Scientist: The target is a TonB-like protein from Mucilaginibacter: MKKNTLFIALMLLSFYGMAQKKSPFPFRGGKEHMMEFLKDSLVVSPQIMKEKATGTVVFKFTSDQLGNVTKMVLYYADDAVLVQPVIDILKKSNRKWVLPDDVKVNDYLITFTFNFNPPATANRELQKEVYNYIINRKPILFTNQAVLDLTTLLPTIVINYDLPQ

The starting minibinder is: GRSPQAEVLMEDLERLKRKLEKVRRKIESGKKVPGPVGPILFGMADNLIARIDNAFGLSPEEREELEKAKKEAEEILEELKKLLKQ

Predicted starting complex, target first:
């Protein structure tokens, strides 16, 4: 009798402690930890660096009570090449999302912007490459999305990368 | 005349301004704005500002024009944040 009661009480205390630790920001450790994690862990692909790709990517994702990312939907990308690093970092964010106590799943909108830092040896040929990239890239827009009323808007994540020398 | 890079930046600013105007009109008329529209426009504005900051090889006249354009993009971004409760 007392053994089952103690086990249930310990399980409840553990569950209660998790609820007491949630912050107003839905990421373990708060907004600044999320920003550091996403910026530091995102790997800019060699293809992005080679193409000097820049632009915006918008994803919706869903988390569960364990903080796992269970669904991802691409809403917008300025260039398809920008998408895979965002998918990869969202997968790496498993177990980091925090839901309110009365919520079993939550949806989020997150925006990534990719820019390159100006190189020390910037020149007219780079200027032409940037121009040609912008006029030729083919954005992706996921049409037919209804108005999303119950979605948490996350801060924009700015990814600045260095061009290879 | 403008360099091709400056021309594209100015055209992209004008497109951004028109998209802001559409969003403002929808909000002022009581219509709903699709959820991803705000975040998309935030990203476009941030990206345009960074492209202007990183632009190089421009005449002083082009640079002055782009700095005015950057200020306009920053104002659009701030207005969108207010309109969309950022």
């Amino acid at each position: 009798m007392k053994k089952n009661t103690l086990f249930i009480a310990l399980m409840l205390l553990s569950f209660y402690g998790m609820a007491q630790k949630k912050s107003p920001f839905p990421f373990r450790g708060g907004k600044e930890h999320m920003m550091e994690f996403l910026k530091d862990s995102l790997v800019v692909s060699p293809q992005i660096m080679k193409e000097k790709a820049t632009g915006t990517v918008v994803f919706k994702f869903t988390s569960d009570q364990l903080g796992n990312v269970t669904k991802m939907v691409l809403y917008y990308a300025d260039d398809a090449v920008l998408v895979q690093p965002v998918i990869d970092i969202l997968k790496k964010s498993n177990r980091k999302w925090v839901l309110p106590d009365d919520v079993k799943v939550n949806d989020y909108l997150i925006t990534f912007t990719f820019n390159f830092n100006p190189p020390a040896t910037a020149n007219r040929e780079l200027q032409k490459e940037v121009y040609n990239y912008i006029i030729n890239r083919k954005p992706i827009l996921f049409t037919n999305q209804a108005v999303l009323d119950l979605t948490t808007l996350l801060p924009t994540i700015v990814i600045n990368y260095d061009l290879p020398q | 005349g403008r360099s091709p890079q400056a021309e594209v930046l100015m055209e992209d600013l004008e497109r951004l301004k028109r998209k802001l105007e559409k969003v403002r009109r929808k909000i002022e008329s009581g219509k709903k704005v699709p959820g991803p529209v705000g975040p998309i426009l935030f990203g476009m504005a941030d990206n345009l500002i960074a492209r202007i900051d990183n632009a190089f090889g421009l005449s002083p006249e082009e640079r002055e024009e782009l700095e005015k354009a950057k200020k306009e993009a920053e104002e659009i971004l701030e207005e969108l944040k207010k309109l969309l409760k950022q």

Colleague: All structures and changes in binding here come from a computational model, not from measurement.

Scientist: What happens in the first step, P36R+R51Y+F56L?

Colleague: Predicted affinity falls sharply, and the model cannot place the binder with confidence. In the start, binder Pro36 rests on target Tyr75 and Leu148, Arg51 lies against target Ile134 near the like-charged Arg137, and Phe56 covers target Ala122, Leu126 and Gln127. All three sites change at once, so no single mutation can be blamed.

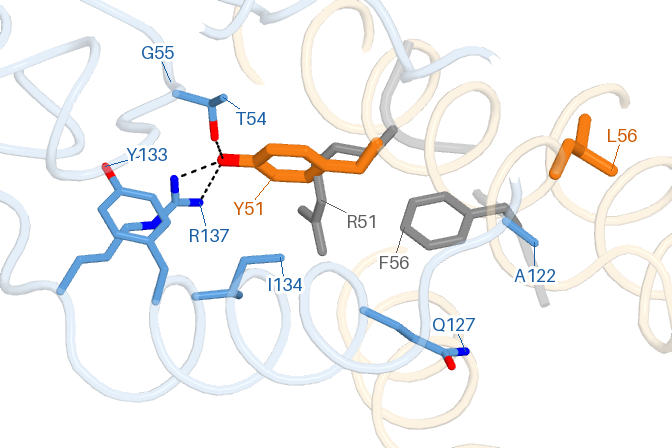
R51Y and F56L near target Ile134, Arg137, Ala122 and Gln127, with old side chains gray, new ones orange and target residues blue. These views use one predicted model apiece and draw its polar contacts as dashes; only those that persist from model to model count as bonds in the text.

Scientist: What about G43H, in the binder's second helix?

Colleague: The calculation strongly disfavors it, again leaving no reliable pose. Binder Gly43 makes a backbone hydrogen bond to target Thr56. Glycine lets a helix come very close to a strand, and a histidine ring probably has no room there.

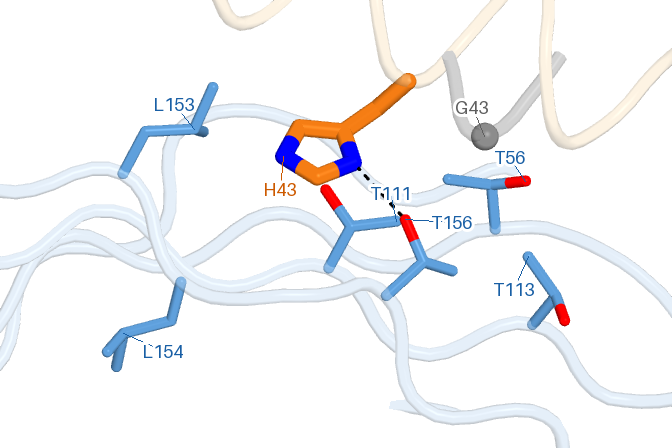
G43H near target Thr56, Thr111 and Thr113.

Scientist: And I40V+M44H+G57K?

Colleague: Predicted affinity rises, and this becomes the running best. Binder Val40 keeps isoleucine's contacts with target Val58 and Tyr76. His44 lies against Tyr76, as methionine did, but adds hydrogen bonds to it and to target Asp78. In the binder's loop, Lys57 reaches target Pro118, where glycine only grazed Gln127.

Some contacts elsewhere go, including those of binder Phe56 with target Ala122 and Leu126, while binder Leu58 picks up Ala122. Histidine's polar ring seems well matched to its neighbors, but its share of the gain isn't isolated.

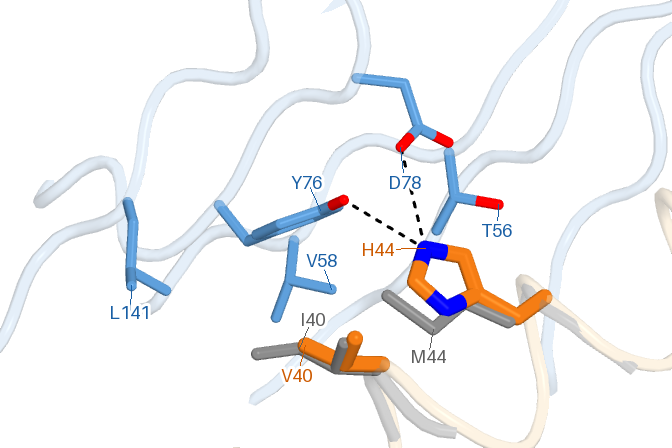
I40V and M44H beside target Val58, Tyr76 and Asp78.

Scientist: From there, how does Q5V+P39I+H44Y fare?

Colleague: It brings a large fall in predicted affinity. Val5, in the binder's first helix, settles against target Gln127 and Val130, which glutamine only brushed. Ile39 keeps proline's contacts with target Val58, Leu109 and Leu153 but loses the backbone hydrogen bond to Thr111. Tyr44 gives up the bonds to target Tyr76 and Asp78 and hardly reaches Thr56. Those lost polar contacts may outweigh the added packing.

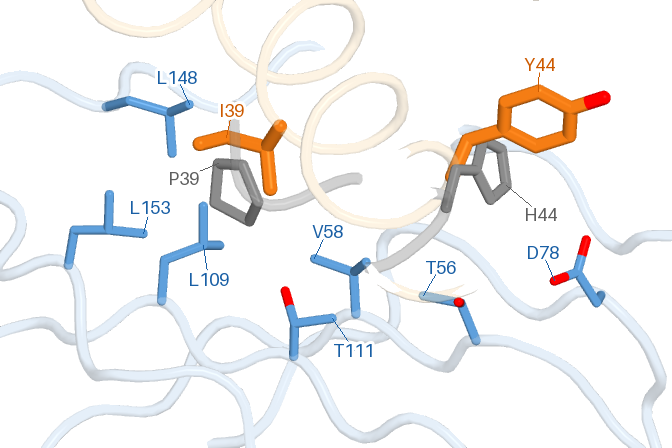
P39I and H44Y with target Thr56, Val58, Asp78, Leu109 and Leu153.

Scientist: What does Q5T+P39Y+D46Q do?

Colleague: The calculation disfavors it. Binder Thr5 remains marginal, and Gln46 gains a hydrogen bond to target Thr156, which aspartate only skimmed. Tyr39 still meets target Leu109 and Leu153, but loses Val58 and the bond to Thr111. Compact proline may fit this hydrophobic patch better than a long aromatic side chain.

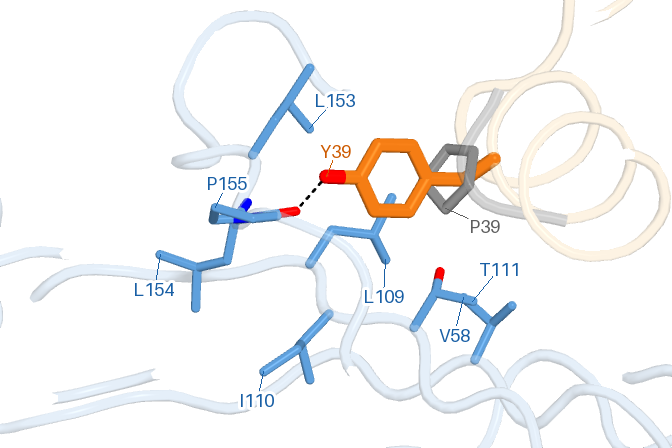
P39Y among target Val58, Leu109, Thr111 and Leu153.

Scientist: Next is S3Q+P36W+L58V.

Colleague: Predicted affinity drops steeply, with no trustworthy pose to inspect. In the running best, binder Ser3 is peripheral, Pro36 sits on target Tyr75 and Leu148, and Leu58 contacts target Ala122, Leu126 and Gln127. Tryptophan might crowd the proline's site, or valine might fall short in the loop, but this step can't separate them.

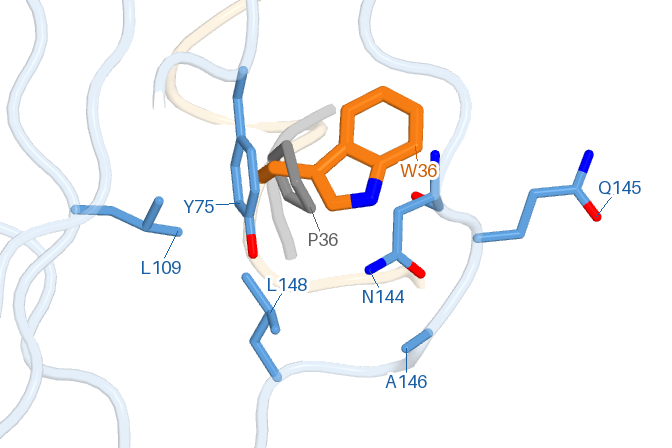
P36W overlaid on the running best's pose, near target Tyr75, Leu109 and Leu148.

Scientist: How about V40A+N54I+L58K?

Colleague: That is heavily disfavored by the calculation, and the binder docks differently. Its Ala40 retains target Tyr76 but loses Val58. Binder Asn54 hydrogen-bonded to the backbone of target Phe116 and lay against Pro118, whereas Ile54 merely grazes Asn160. Lys58 finds no lasting partner. Weakening several separate footholds together could explain the move.

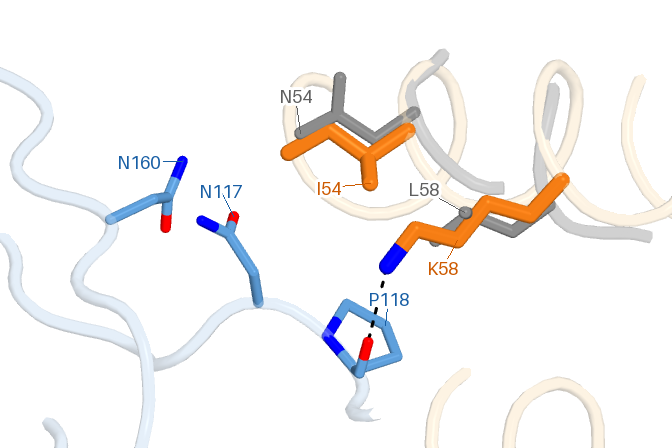
N54I and L58K, with the old binder overlaid on the new pose, and target Asn117, Pro118 and Asn160.

Scientist: And Q5K+P36Y+G43R?

Colleague: The calculation disfavors it by a wide margin and settles on no convincing pose. Binder Gln5 had little contact to lose, but large side chains now replace both Pro36, by target Tyr75, and Gly43, by target Thr56. Crowding at 43 would agree with G43H, though the other mutations may contribute.

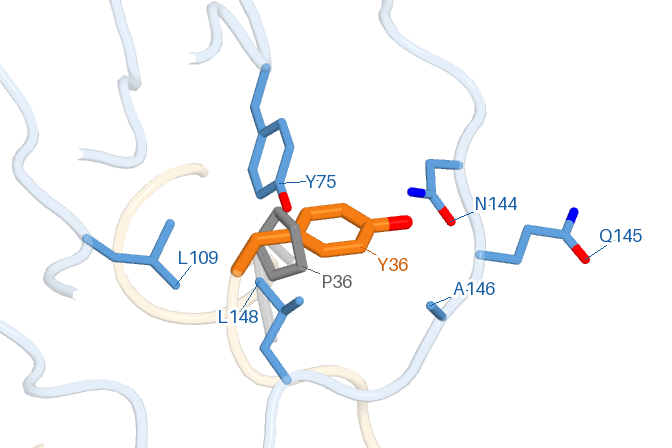
P36Y overlaid on the running best's pose, near target Tyr75, Leu109 and Leu148.

Scientist: What does R51I do by itself?

Colleague: Predicted affinity falls a long way, and the pose becomes uncertain. Removing a positive charge near target Arg137 and putting a hydrophobic residue by Ile134 sounds reasonable, so the contacts don't readily explain this. Perhaps the binder needs arginine's long, flexible chain, which neither isoleucine nor the earlier tyrosine provides.

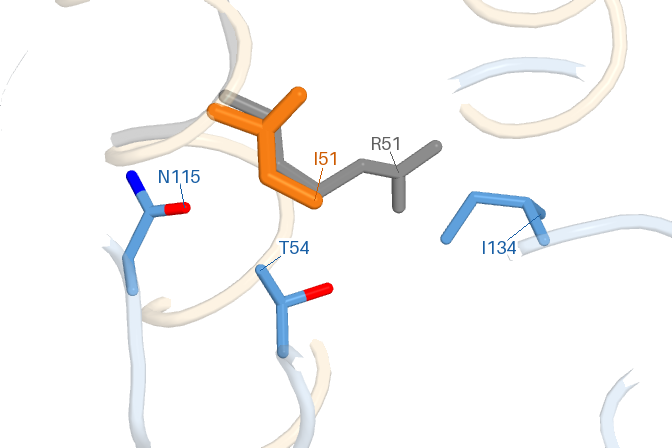
R51I overlaid on the running best's pose, near target Thr54, Asn115 and Ile134.

Scientist: Then P39Y+H44F+N54A?

Colleague: The result is a large loss in predicted affinity. Binder Tyr39 spreads over target Leu109, Ile110, Thr111 and Leu153 and bonds to the backbone of Leu154, though it leaves Val58. Phe44 cannot make histidine's hydrogen bonds to target Tyr76 and Asp78, and Ala54 loses the one to Phe116. Binder Asn47 also lets go of target Thr113. Tyrosine's new contacts apparently don't compensate.

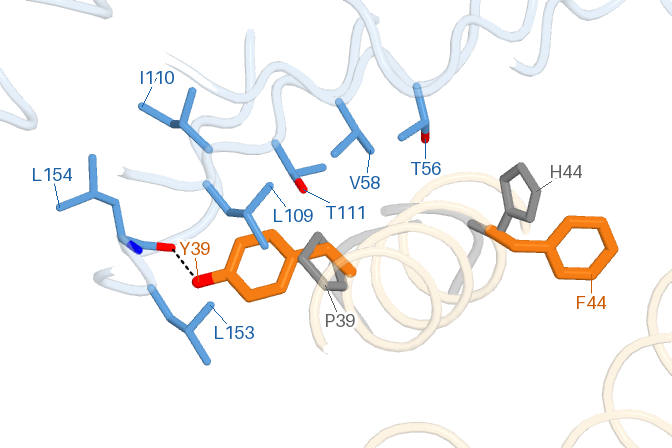
P39Y and H44F with target Thr56, Val58, Leu109, Leu153 and Leu154.

Scientist: What about N54T alone?

Colleague: The calculation favors it, so it is carried forward as the running best. Binder Thr54 stays against target Pro118 and trades the bond to the Phe116 backbone for one to Asn115. Binder Lys57 also gains a hydrogen bond to target Asn117. Unlike isoleucine or alanine, threonine keeps a side chain that can hydrogen-bond, which seems to be what this site prefers.

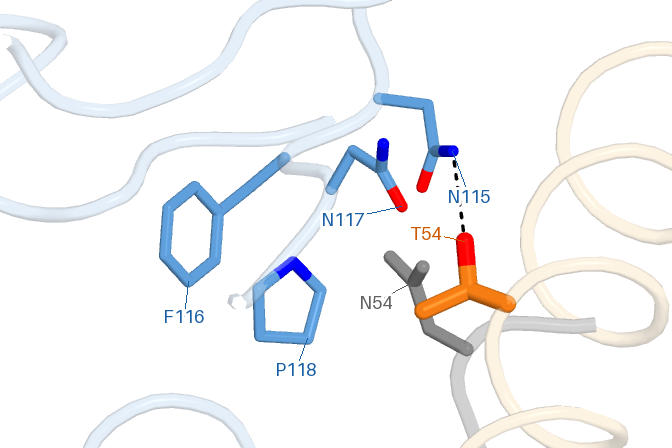
N54T beside target Asn115, Phe116, Asn117 and Pro118.

Scientist: On that design, what does K57F do?

Colleague: Predicted affinity falls sharply. Binder Phe57 gives up lysine's bond to target Asn117 and lies across Ala122, Asn123, Arg124 and Gln127. The pose shifts, and packing is lost between binder Asn47 and target Thr113, and between binder Leu58 and target Pro118. The ring finds a surface, but seemingly at a cost to the fit elsewhere.

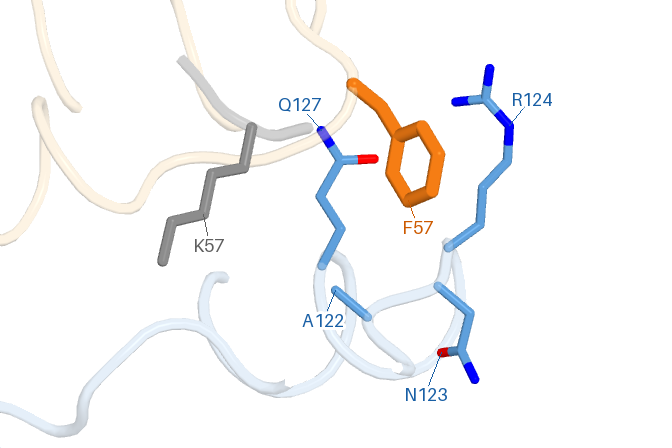
K57F near target Ala122, Asn123, Arg124 and Gln127, with the old binder overlaid on the new pose.

Scientist: And D46S+T54N+K57F?

Colleague: This combination is favored by the calculation and becomes the running best. Binder Ser46 only brushes target Thr156, where aspartate had packed, and Asn54 restores the bond to the backbone of target Phe116. Phe57 covers the same patch as in the previous step, now with a backbone hydrogen bond to target Gln127. Binder Ser3 and Pro4 also engage Gln127, and Pro4 reaches target Lys128.

So the effect of Phe57 depends on its context. Asn54 may hold the loop in a suitable position, but Ser46 arrives with it and could matter too.

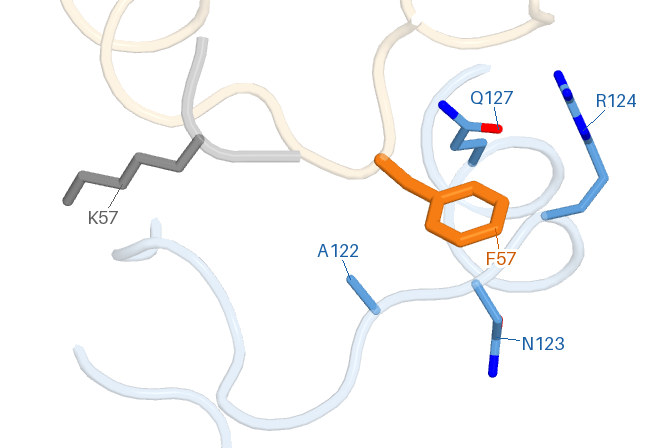
K57F with the old binder overlaid on the new pose, beside target Ala122, Asn123, Arg124 and Gln127.

Scientist: How does Q5E+V40I+F56Y compare?

Colleague: Predicted affinity falls. Binder Glu5 adds contact with target Tyr131, but Ile40 loses target Val58. Binder Phe56 was nestled among target Phe116, Pro119, Ala122, Leu126, Gln127 and Val130, while Tyr56 keeps only Ala122 and the backbone bond to Gln127. Binder Ser3 and Pro4 lose their new contacts as well. A hydroxyl may be unwelcome in that largely hydrophobic pocket, although it isn't tested alone.

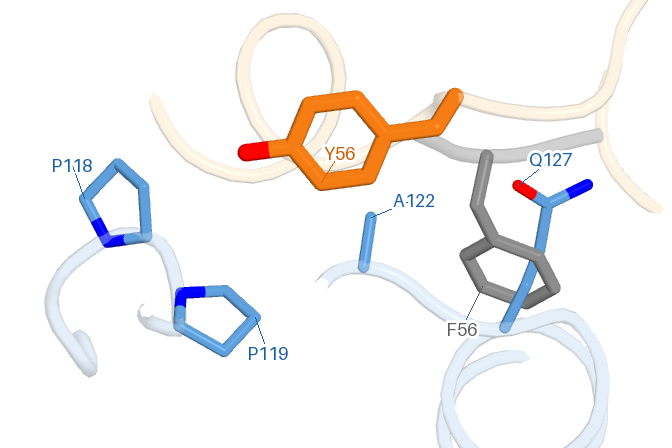
F56Y near target Pro118, Pro119, Ala122 and Gln127, with the old binder overlaid on the new pose.

Scientist: And F57Y?

Colleague: Predicted affinity is essentially unchanged, and the running best keeps Phe57. Binder Tyr57 lies on the same target residues, Ala122, Asn123, Arg124 and Gln127, and retains the backbone bond. This more polar surface appears to tolerate the hydroxyl without rewarding it.

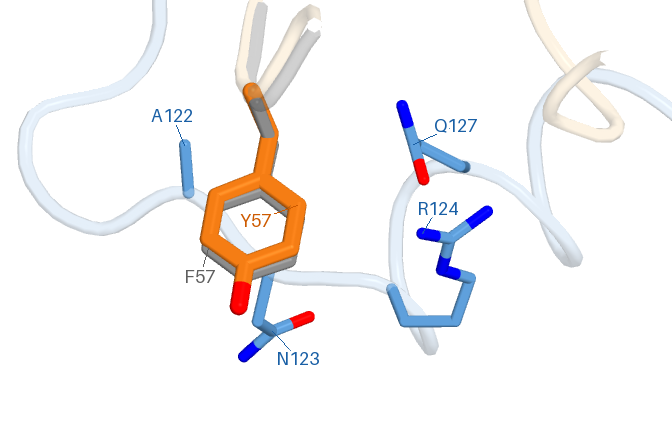
F57Y against target Ala122, Asn123, Arg124 and Gln127.

Scientist: Which design is best overall?

Colleague: The one from the D46S+T54N+K57F step. It differs from the start by I40V+M44H+D46S+G57F, with a confidently modelled interface and much higher predicted affinity.

Its sequence is: GRSPQAEVLMEDLERLKRKLEKVRRKIESGKKVPGPVGPVLFGHASNLIARIDNAFFLSPEEREELEKAKKEAEEILEELKKLLKQ

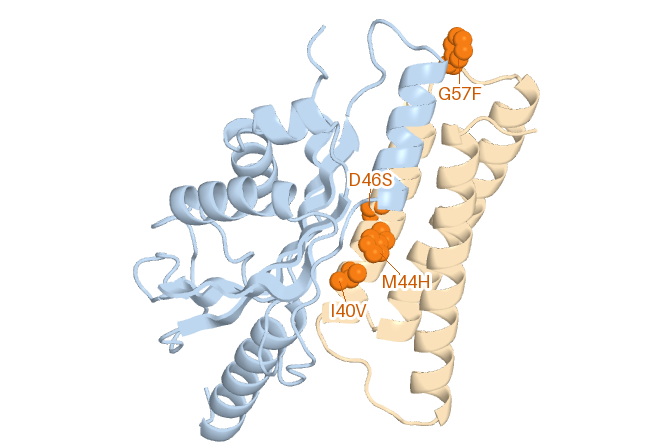
The whole final complex, with the target pale blue, the binder pale orange and side chains that differ from the start as orange spheres.

Scientist: So what does this target want from a binder?

Colleague: The predictions favor compact residues where the binder's second helix meets the target's strands: Pro36 at Tyr75 and Leu148, Pro39 and Val40 around Val58, and side-chain-free Gly43 at Thr56. They also favor hydrogen-bonding side chains, with binder His44 at target Tyr76 and Asp78, Asn47 at Thr113 and Phe114, and Asn54 at Phe116. Threonine is preferred at 54 in the design carrying Lys57.

Binder Arg51 is best kept against target Ile134. In the binder's loop, the model favors Phe56 in the hydrophobic pocket by target Leu126, and Phe or Tyr at 57 when accompanied by Ser46 and Asn54. The binder's first helix adds Pro4 and Val8 against target Tyr131.

The predictions argue against bulk at binder position 43 and isoleucine at 51. On the weaker evidence of combined mutations, they also disfavor large residues at 36 and 39, Phe or Tyr at 44, nonpolar residues at 54, and tyrosine at 56.